The site on this DUF427 domain-containing protein from Salinimicrobium mixes aromatic and aliphatic side chains with charged residues and exposed backbone. A binder has to cover the greasy parts without leaving the polar groups stripped of water and unpaired. The starting design is a helical minibinder of 64 residues. All structures and effects on binding here are a prediction model's presumably reasonable guesses, not measurements.

Target sequence: MKAIWHNVILAESDKTKIVEDKHYFPPDSINSEYFLLSDTHSQSPFGKASYFDVQVGDHRKADAALFYPNPDANSSEIKNHVTFLKEIEIKE

Starting binder: MTPEQYGKQEYRRLIAAIGGAKARRLHRDAVLYYMDIMSAIESGKSDAAVRRMVDEIIAKLARQ

Here is the predicted structure of the unmutated complex.
């Protein structure tokens, strides 16, 4: 699986986890150079989510990725895995 | 201070402590360290425990 935006690969792994039709990328599969820290958080059935902005050149998408630093016990498999939101393309 | 603001503060302390050259080489793993800091904070670790964890990371990176 690949996460692609503006012709760059943000993350790539053959070991993503699929939960509720979303791909969760292992933390060591992301290209950190495209990620900016965000102060955004939200509550979800999986626990509290923390967010990243994504930036490629002059293109910035706020809160375009998230992870669960301490997921609920039933979602421990996606701890610190990254899923993408909004217009980020997910493909093989 | 929110957990996210505190996590960013501790991440910035890590980057400042190891210096610019190592910080540039750290770039690839930068998000991993932030995620680990956030995991400690969100699991309820004390401020002292979080600071010790960051100090241990700094010490490890200083040996590289």
């Amino acid at each position: 699986m690949k996460a692609i935006w503006h012709n760059v690969i943000l993350a790539e792994s053959d070991k993503t986890k699929i939960v509720e039709d979303k791909h969760y990328f292992p933390p060591d599969s992301i290209n950190s150079e495209y990620f900016l820290l965000s102060d955004t958080h939200s509550q979800s059935p999986f626990g509290k989510a923390s967010y990243f902005d994504v930036q490629v050149g002059d293109h910035r998408k706020a809160d375009a990725a998230l992870f669960y630093p301490n997921p609920d016990a039933n979602s421990s498999e996606i701890k610190n895995h990254v899923t993408f939101l909004k217009e980020i393309e997910i493909k093989e | 201070m929110t957990p996210e603001q505190y996590g960013k503060q501790e991440y910035r302390r890590l980057i400042a402590a190891i210096g610019g050259a190592k910080a540039r080489r750290l770039h690839r793993d930068a998000v991993l360290y932030y995620m680990d800091i956030m995991s400690a904070i969100e699991s309820g670790k004390s401020d002292a425990a979080v600071r010790r964890m960051v100090d241990e990371i700094i010490a490890k990176l200083a040996r590289q």

Binder helix 2 lays Val31, Tyr34, Met35 and Met38 across target Phe52 and Phe67. From helix 1, binder Glu4 and Lys8 form salt bridges with target Lys48 and Asp39, respectively. All mutations are in the binder.

## Variant 1

The His27Arg, Val31Ile, Met35Ile variant is predicted to bind about as well as the start. Binder Ile31 adds target Phe35, and binder Ile35 keeps the methionine's partners. However, position 27 lets go of target Glu33, and packing against target Pro69 is lost. Gains and losses may cancel, and the starting design stays.

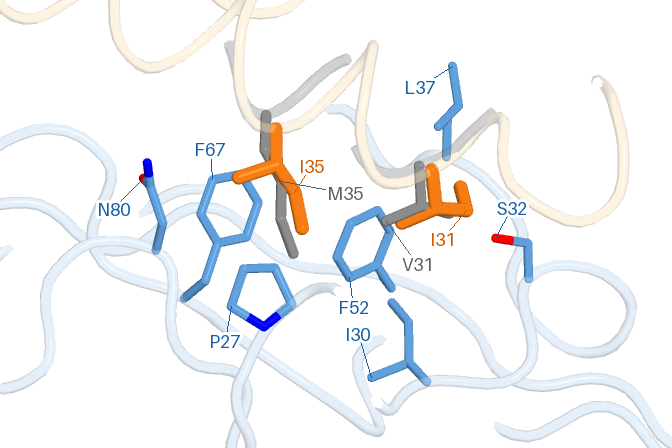
Met35Ile and Val31Ile (old side chains gray, new orange) with target Ser32, Phe52, Phe67 and Asn80 (blue). The close-ups each come from a single predicted structure, whose polar contacts are dashed; only those that persist from model to model count as bonds in the text.

## Variant 2

With Tyr11Trp, Met35Lys and Ser39Lys, the binder is expected to bind far less tightly. No reliable pose emerges, so the new contacts are unknown. Binder Met35 lies against target Phe52 and Phe67, and burying a charge there is a plausible cost, though the other mutations may contribute.

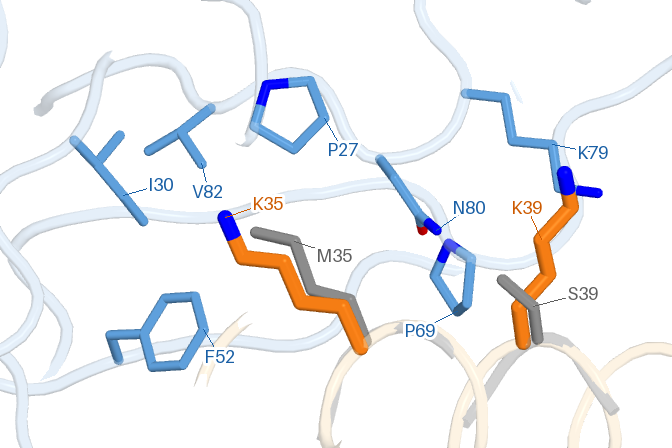
Met35Lys and Ser39Lys, laid onto the earlier pose, with target Phe52, Pro69, Lys79 and Asn80.

## Variant 3

Next come Gly7Ala, Glu10Gln and Lys45Glu. This binder is computed to bind about as strongly as the start, which is retained. Neither the helix 1 positions nor loop position 45 steadily touches the target, before or after, which probably explains the indifference.

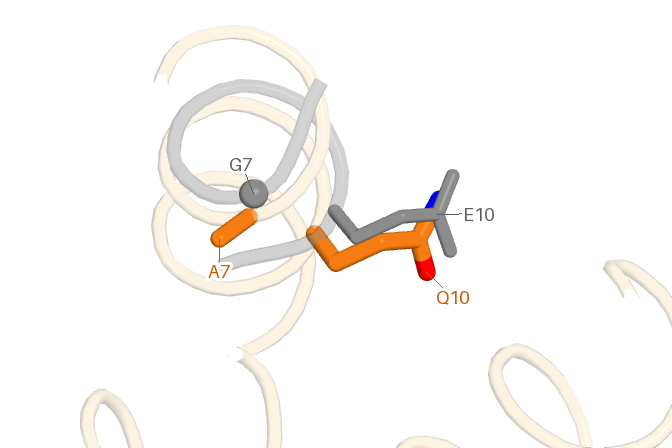
Gly7Ala and Glu10Gln, with no target residue near enough to draw.

## Variant 4

With Glu4Trp, Ala30Gln and Met38Lys introduced, predicted affinity falls. Binder Trp4 gives up the glutamate's contacts with target Asp39, His41 and Lys48. Binder Lys38 hydrogen-bonds to target His41 but leaves target Phe67. The pose shifts, and binder Lys8 and Tyr11 slip off target Leu37, suggesting that helix 1 loses its footing.

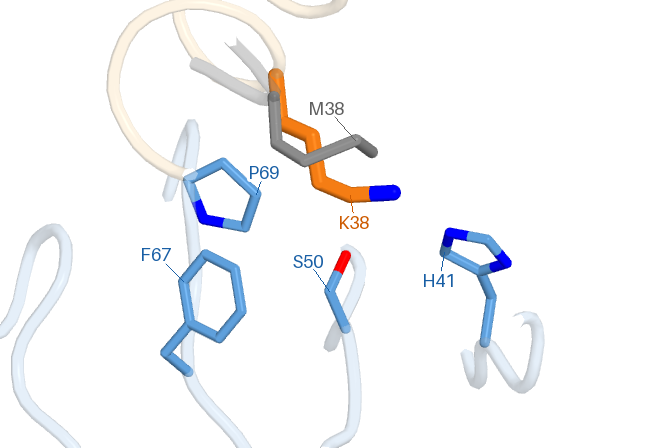
Met38Lys with target His41, Ser50, Phe67 and Pro69.

## Variant 5

Versus the best design so far, still the start, the His27Val, Ser39Gly variant is predicted to be the weaker binder. Binder Val27 only grazes target Glu33, where histidine rested. Glycine removes the hydrogen bonds from binder Ser39 to target Asn80 and the target Pro69 backbone, and its flexibility may also loosen helix 2.

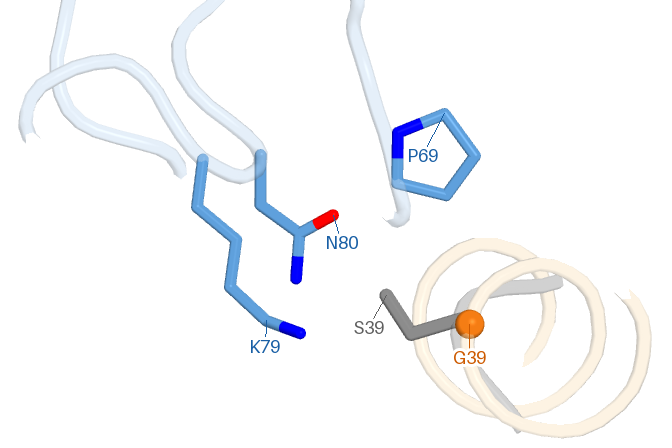
Ser39Gly with target Pro69, Lys79 and Asn80.

## Variant 6

For the Glu4Tyr, Gly7Ala, Ala30Phe variant, the prediction is better binding. Binder Tyr4 trades the glutamate's contacts for a hydrogen bond to target Asp39, binder Phe30 brushes target Leu37, and binder Ala7 stays off the interface. Elsewhere, binder His27 gains a hydrogen bond to the target Phe35 backbone, while helix 1 loses contact with target Leu37. These mixed changes single out no cause. All three mutations carry forward.

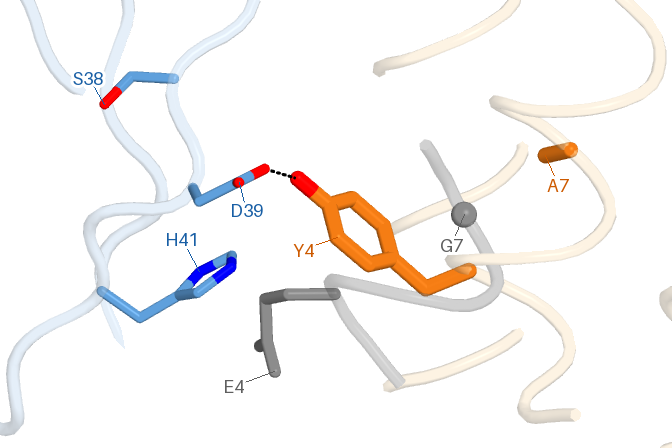
Glu4Tyr and Gly7Ala, the old binder laid onto the new pose, with target Ser38, Asp39 and His41.

## Variant 7

With Leu32Tyr, Met38Tyr and Glu42Arg, the binder is expected to bind far less tightly than variant 6. It cannot be placed with confidence. Binder Glu42 normally pairs with target Lys48, so arginine would turn attraction into repulsion. The bulky tyrosines may also crowd the face of helix 2.

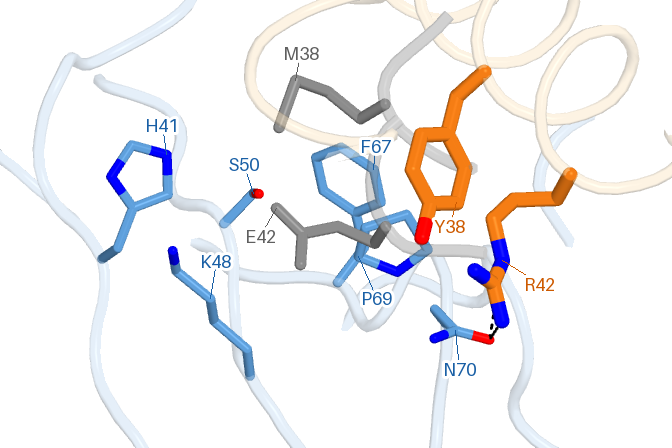
Met38Tyr and Glu42Arg with target His41, Lys48, Phe67 and Pro69.

## Variant 8

His27Gln, Val31Ile and Met35Ile are evaluated together. This binder is modelled to bind more strongly than variant 6 and replaces it. Binder Ile31 keeps target Ser32 and Phe52 and adds target Phe35, Leu36 and Leu37. Binder Ile35 drops target Pro27 but still covers target Phe52 and Phe67, while binder Gln27 loses the histidine's hydrogen bond. Fuller hydrophobic packing may help, but the same isoleucines bring no net gain in variant 1, so residue 27 or the inherited mutations probably matter.

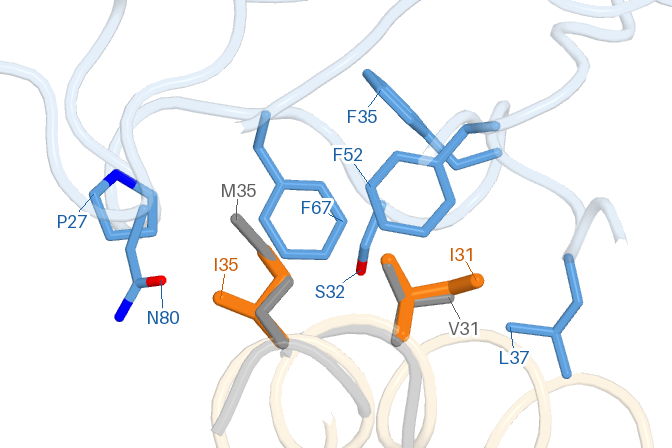
Met35Ile and Val31Ile with target Phe35, Leu37, Phe52 and Phe67.

## Variant 9

With Tyr4Glu and Ile18Ser introduced, predicted affinity rises, and both are kept. The restored binder Glu4 hydrogen-bonds to target His41, whereas tyrosine bonded to target Ser38 and Asp39. Binder Lys8 now bonds to the target Ser38 backbone, and binder Gln27 to the backbone of target Glu33 and Phe35. This polar network may explain the gain. Binder Ser18 sits in a loop with no steady target contact, so any contribution is presumably indirect.

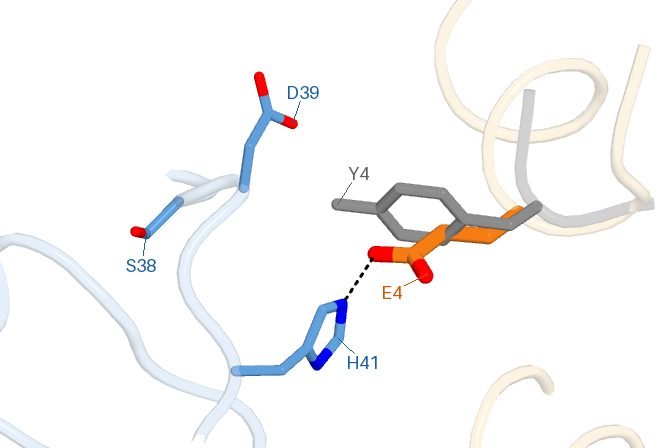
Tyr4Glu with target Ser38, Asp39 and His41.

## Variant 10

Versus variant 9, the Gln27Arg, Ser39Ala variant is predicted to be about as good a binder, and is not adopted. Binder Arg27 loses the glutamine's bonds to the target backbone, and binder Ala39 loses the serine's bonds to target Pro69 and Lys79. Such hydrogen bonds may be worth little, since water can replace them. Alanine also favors a helix, unlike the glycine in variant 5.

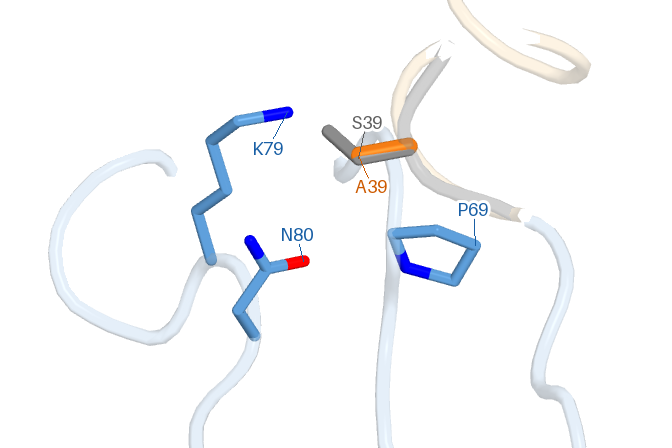
Ser39Ala with target Pro69, Lys79 and Asn80.

## Variant 11

The Ile35Leu, Ser39Asn, Ser43Phe variant is predicted to bind worse. Binder Leu35 still covers target Phe52 and Phe67, binder Asn39 loses the bond to target Lys79, and binder Phe43 only skims target Asn70, as serine did. Binder Ile31 also leaves target Leu36. Helix 2 may sit less snugly, with a new aromatic ring that finds little to cover.

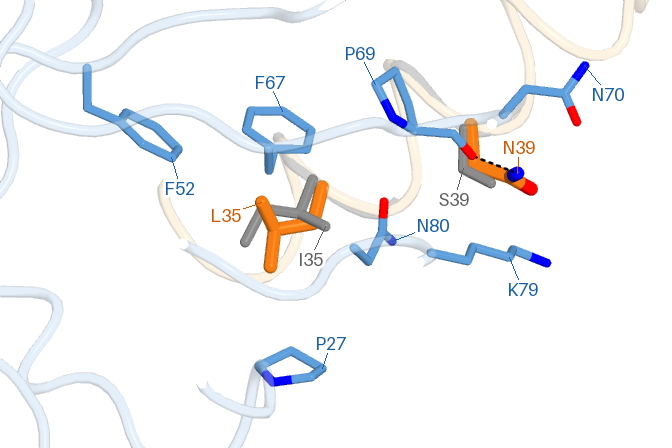
Ile35Leu and Ser39Asn with target Phe52, Phe67, Pro69, Lys79 and Asn80.

## Variant 12

With Glu4Gln and Asp36Asn, the binder is expected to bind less tightly. Binder Gln4 preserves the bond to target His41, binder Asn36 newly grazes target Asn80, and binder Tyr34 loses target Phe67. Both mutations remove negative charge, perhaps reducing attraction to the site's lysines, but their own contacts do not explain the drop.

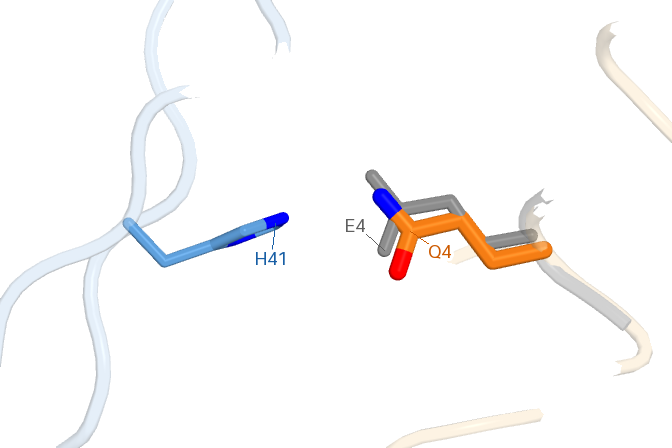
Glu4Gln with target His41.

## Variant 13

Next are Gln27His, Arg28Glu and Ile31Val. This binder is computed to bind about as strongly as variant 9, which stays. Binder Val31 loses target Leu36 and Leu37, but binder His27 picks up the former and still bonds to the target Phe35 backbone, possibly compensating. Binder Glu28 keeps the backbone hydrogen bond with target Ser32, despite the like charge of target Glu33 nearby.

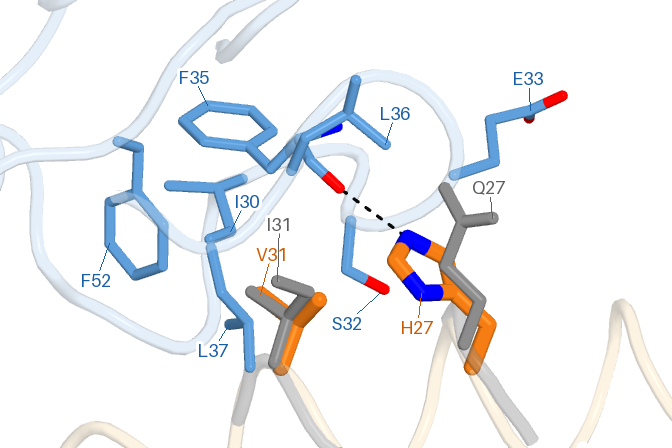
Ile31Val and Gln27His with target Glu33, Phe35, Leu36, Leu37 and Phe52.

## Variant 14

With Gln27His, Arg28Ala and Ile31Val introduced, predicted affinity holds steady, and nothing carries forward. Only position 28 differs from variant 13. Alanine there retains the backbone bond with target Ser32 and the contact with target Glu33, suggesting that this side chain's identity matters little.

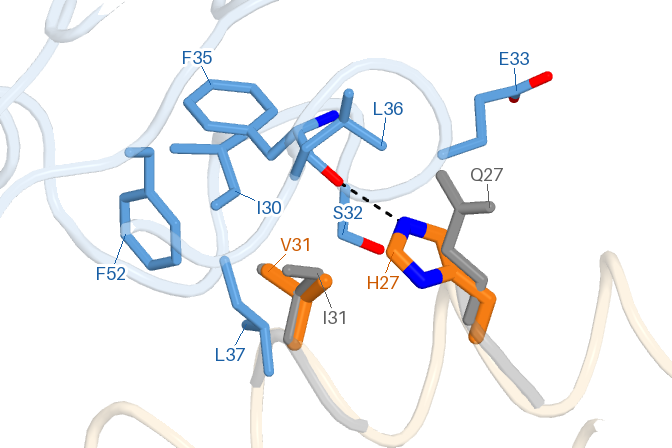
Ile31Val and Gln27His with target Ser32, Glu33, Phe35 and Leu36.

## Variant 15

Versus the best design so far, the Glu4Lys, Lys8Glu, Ile31Val variant is predicted to be the weaker binder. Binder Lys4 takes over the salt bridge to target Asp39, but binder Glu8 puts a negative charge beside that aspartate and loses the bond to target Ser38. Binder Gln27 also loses its backbone partners. Since the smaller valine is tolerated in variants 13 and 14, albeit with binder His27, the charge swap is the likelier cause.

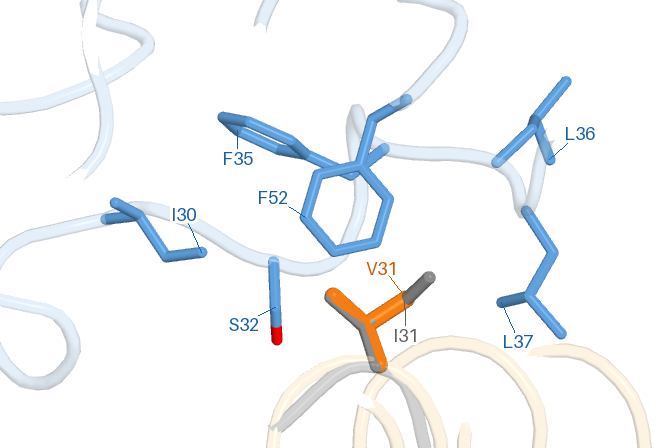
Ile31Val with target Ser32, Phe35, Leu36, Leu37 and Phe52.

## Variant 16

For the Glu4Met, Gln27Leu variant, the prediction is far worse binding. Neither nonpolar side chain finds a lasting partner, and the hydrogen bonds to target His41, Glu33 and Phe35 disappear. Binder Lys8 and Tyr11 also lose target Ser38 and Leu37, respectively. Variant 10 tolerates losing the bonds at position 27, which points toward position 4 or the combined loss.

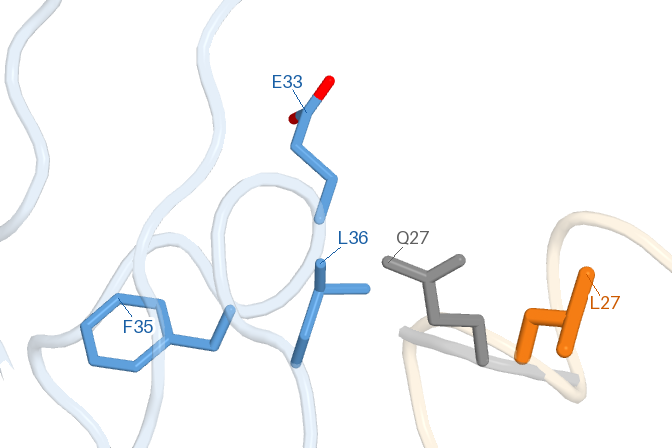
Gln27Leu with target Glu33, Phe35 and Leu36.

## Variant 17

With Ile31Val and Met38Tyr, the binder is expected to bind less tightly. Binder Val31 again gives up target Leu36 and Leu37. Binder Tyr38 keeps the methionine's partners, reaches target His41 and Ser50, and hydrogen-bonds to target Lys48, but binder Glu42 no longer lies against that lysine. The ring may disturb an existing pairing more than its extra contacts repay.

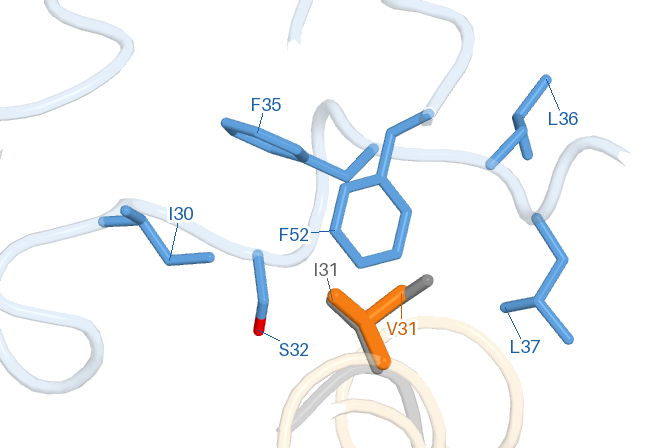
Ile31Val with target Phe35, Leu36, Leu37 and Phe52.

## What the predictions favor

The best design overall is variant 9, predicted to bind far better than the start, with a confidently modelled interface. It carries Gly7Ala, Ile18Ser, His27Gln, Ala30Phe, Val31Ile and Met35Ile.

Final binder: MTPEQYAKQEYRRLIAASGGAKARRLQRDFILYYIDIMSAIESGKSDAAVRRMVDEIIAKLARQ

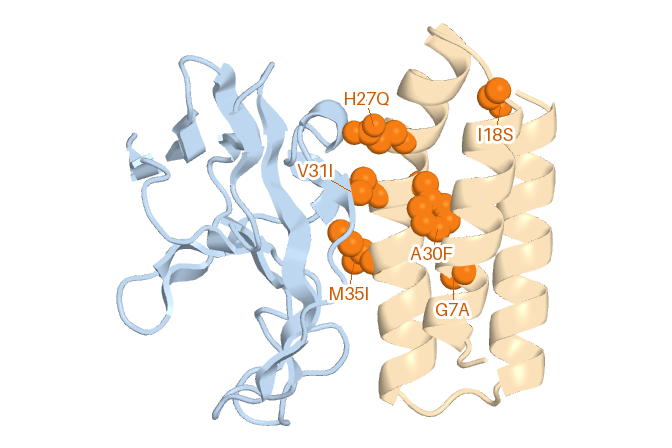
The final complex, target pale blue and binder pale orange, with side chains that differ from the start as orange spheres.

The predictions favor a hydrophobic face on helix 2. Binder Phe30, Ile31, Tyr34, Ile35 and Met38 together cover target Leu37, Phe52, Phe67 and Pro69, helped by binder Tyr11. Branched aliphatic residues suit binder positions 31 and 35, and valine serves at 31 when histidine occupies 27.

Around that face, they favor matched polar partners: binder Glu4 with target His41, binder Lys8 with target Asp39, and binder Glu42 with target Lys48. Glutamine or histidine at binder position 27 can reach the target backbone, though those bonds appear dispensable. Binder position 28 is permissive, and 39 accepts serine or alanine.

They disfavor designs that put lysine in the hydrophobic face, tyrosine at binder position 38, glycine at 39, or methionine or tryptophan at 4, as well as those that reverse the charges at 8 or 42 or neutralize both 4 and 36. Each of these warnings is inferred from mutations made in combination.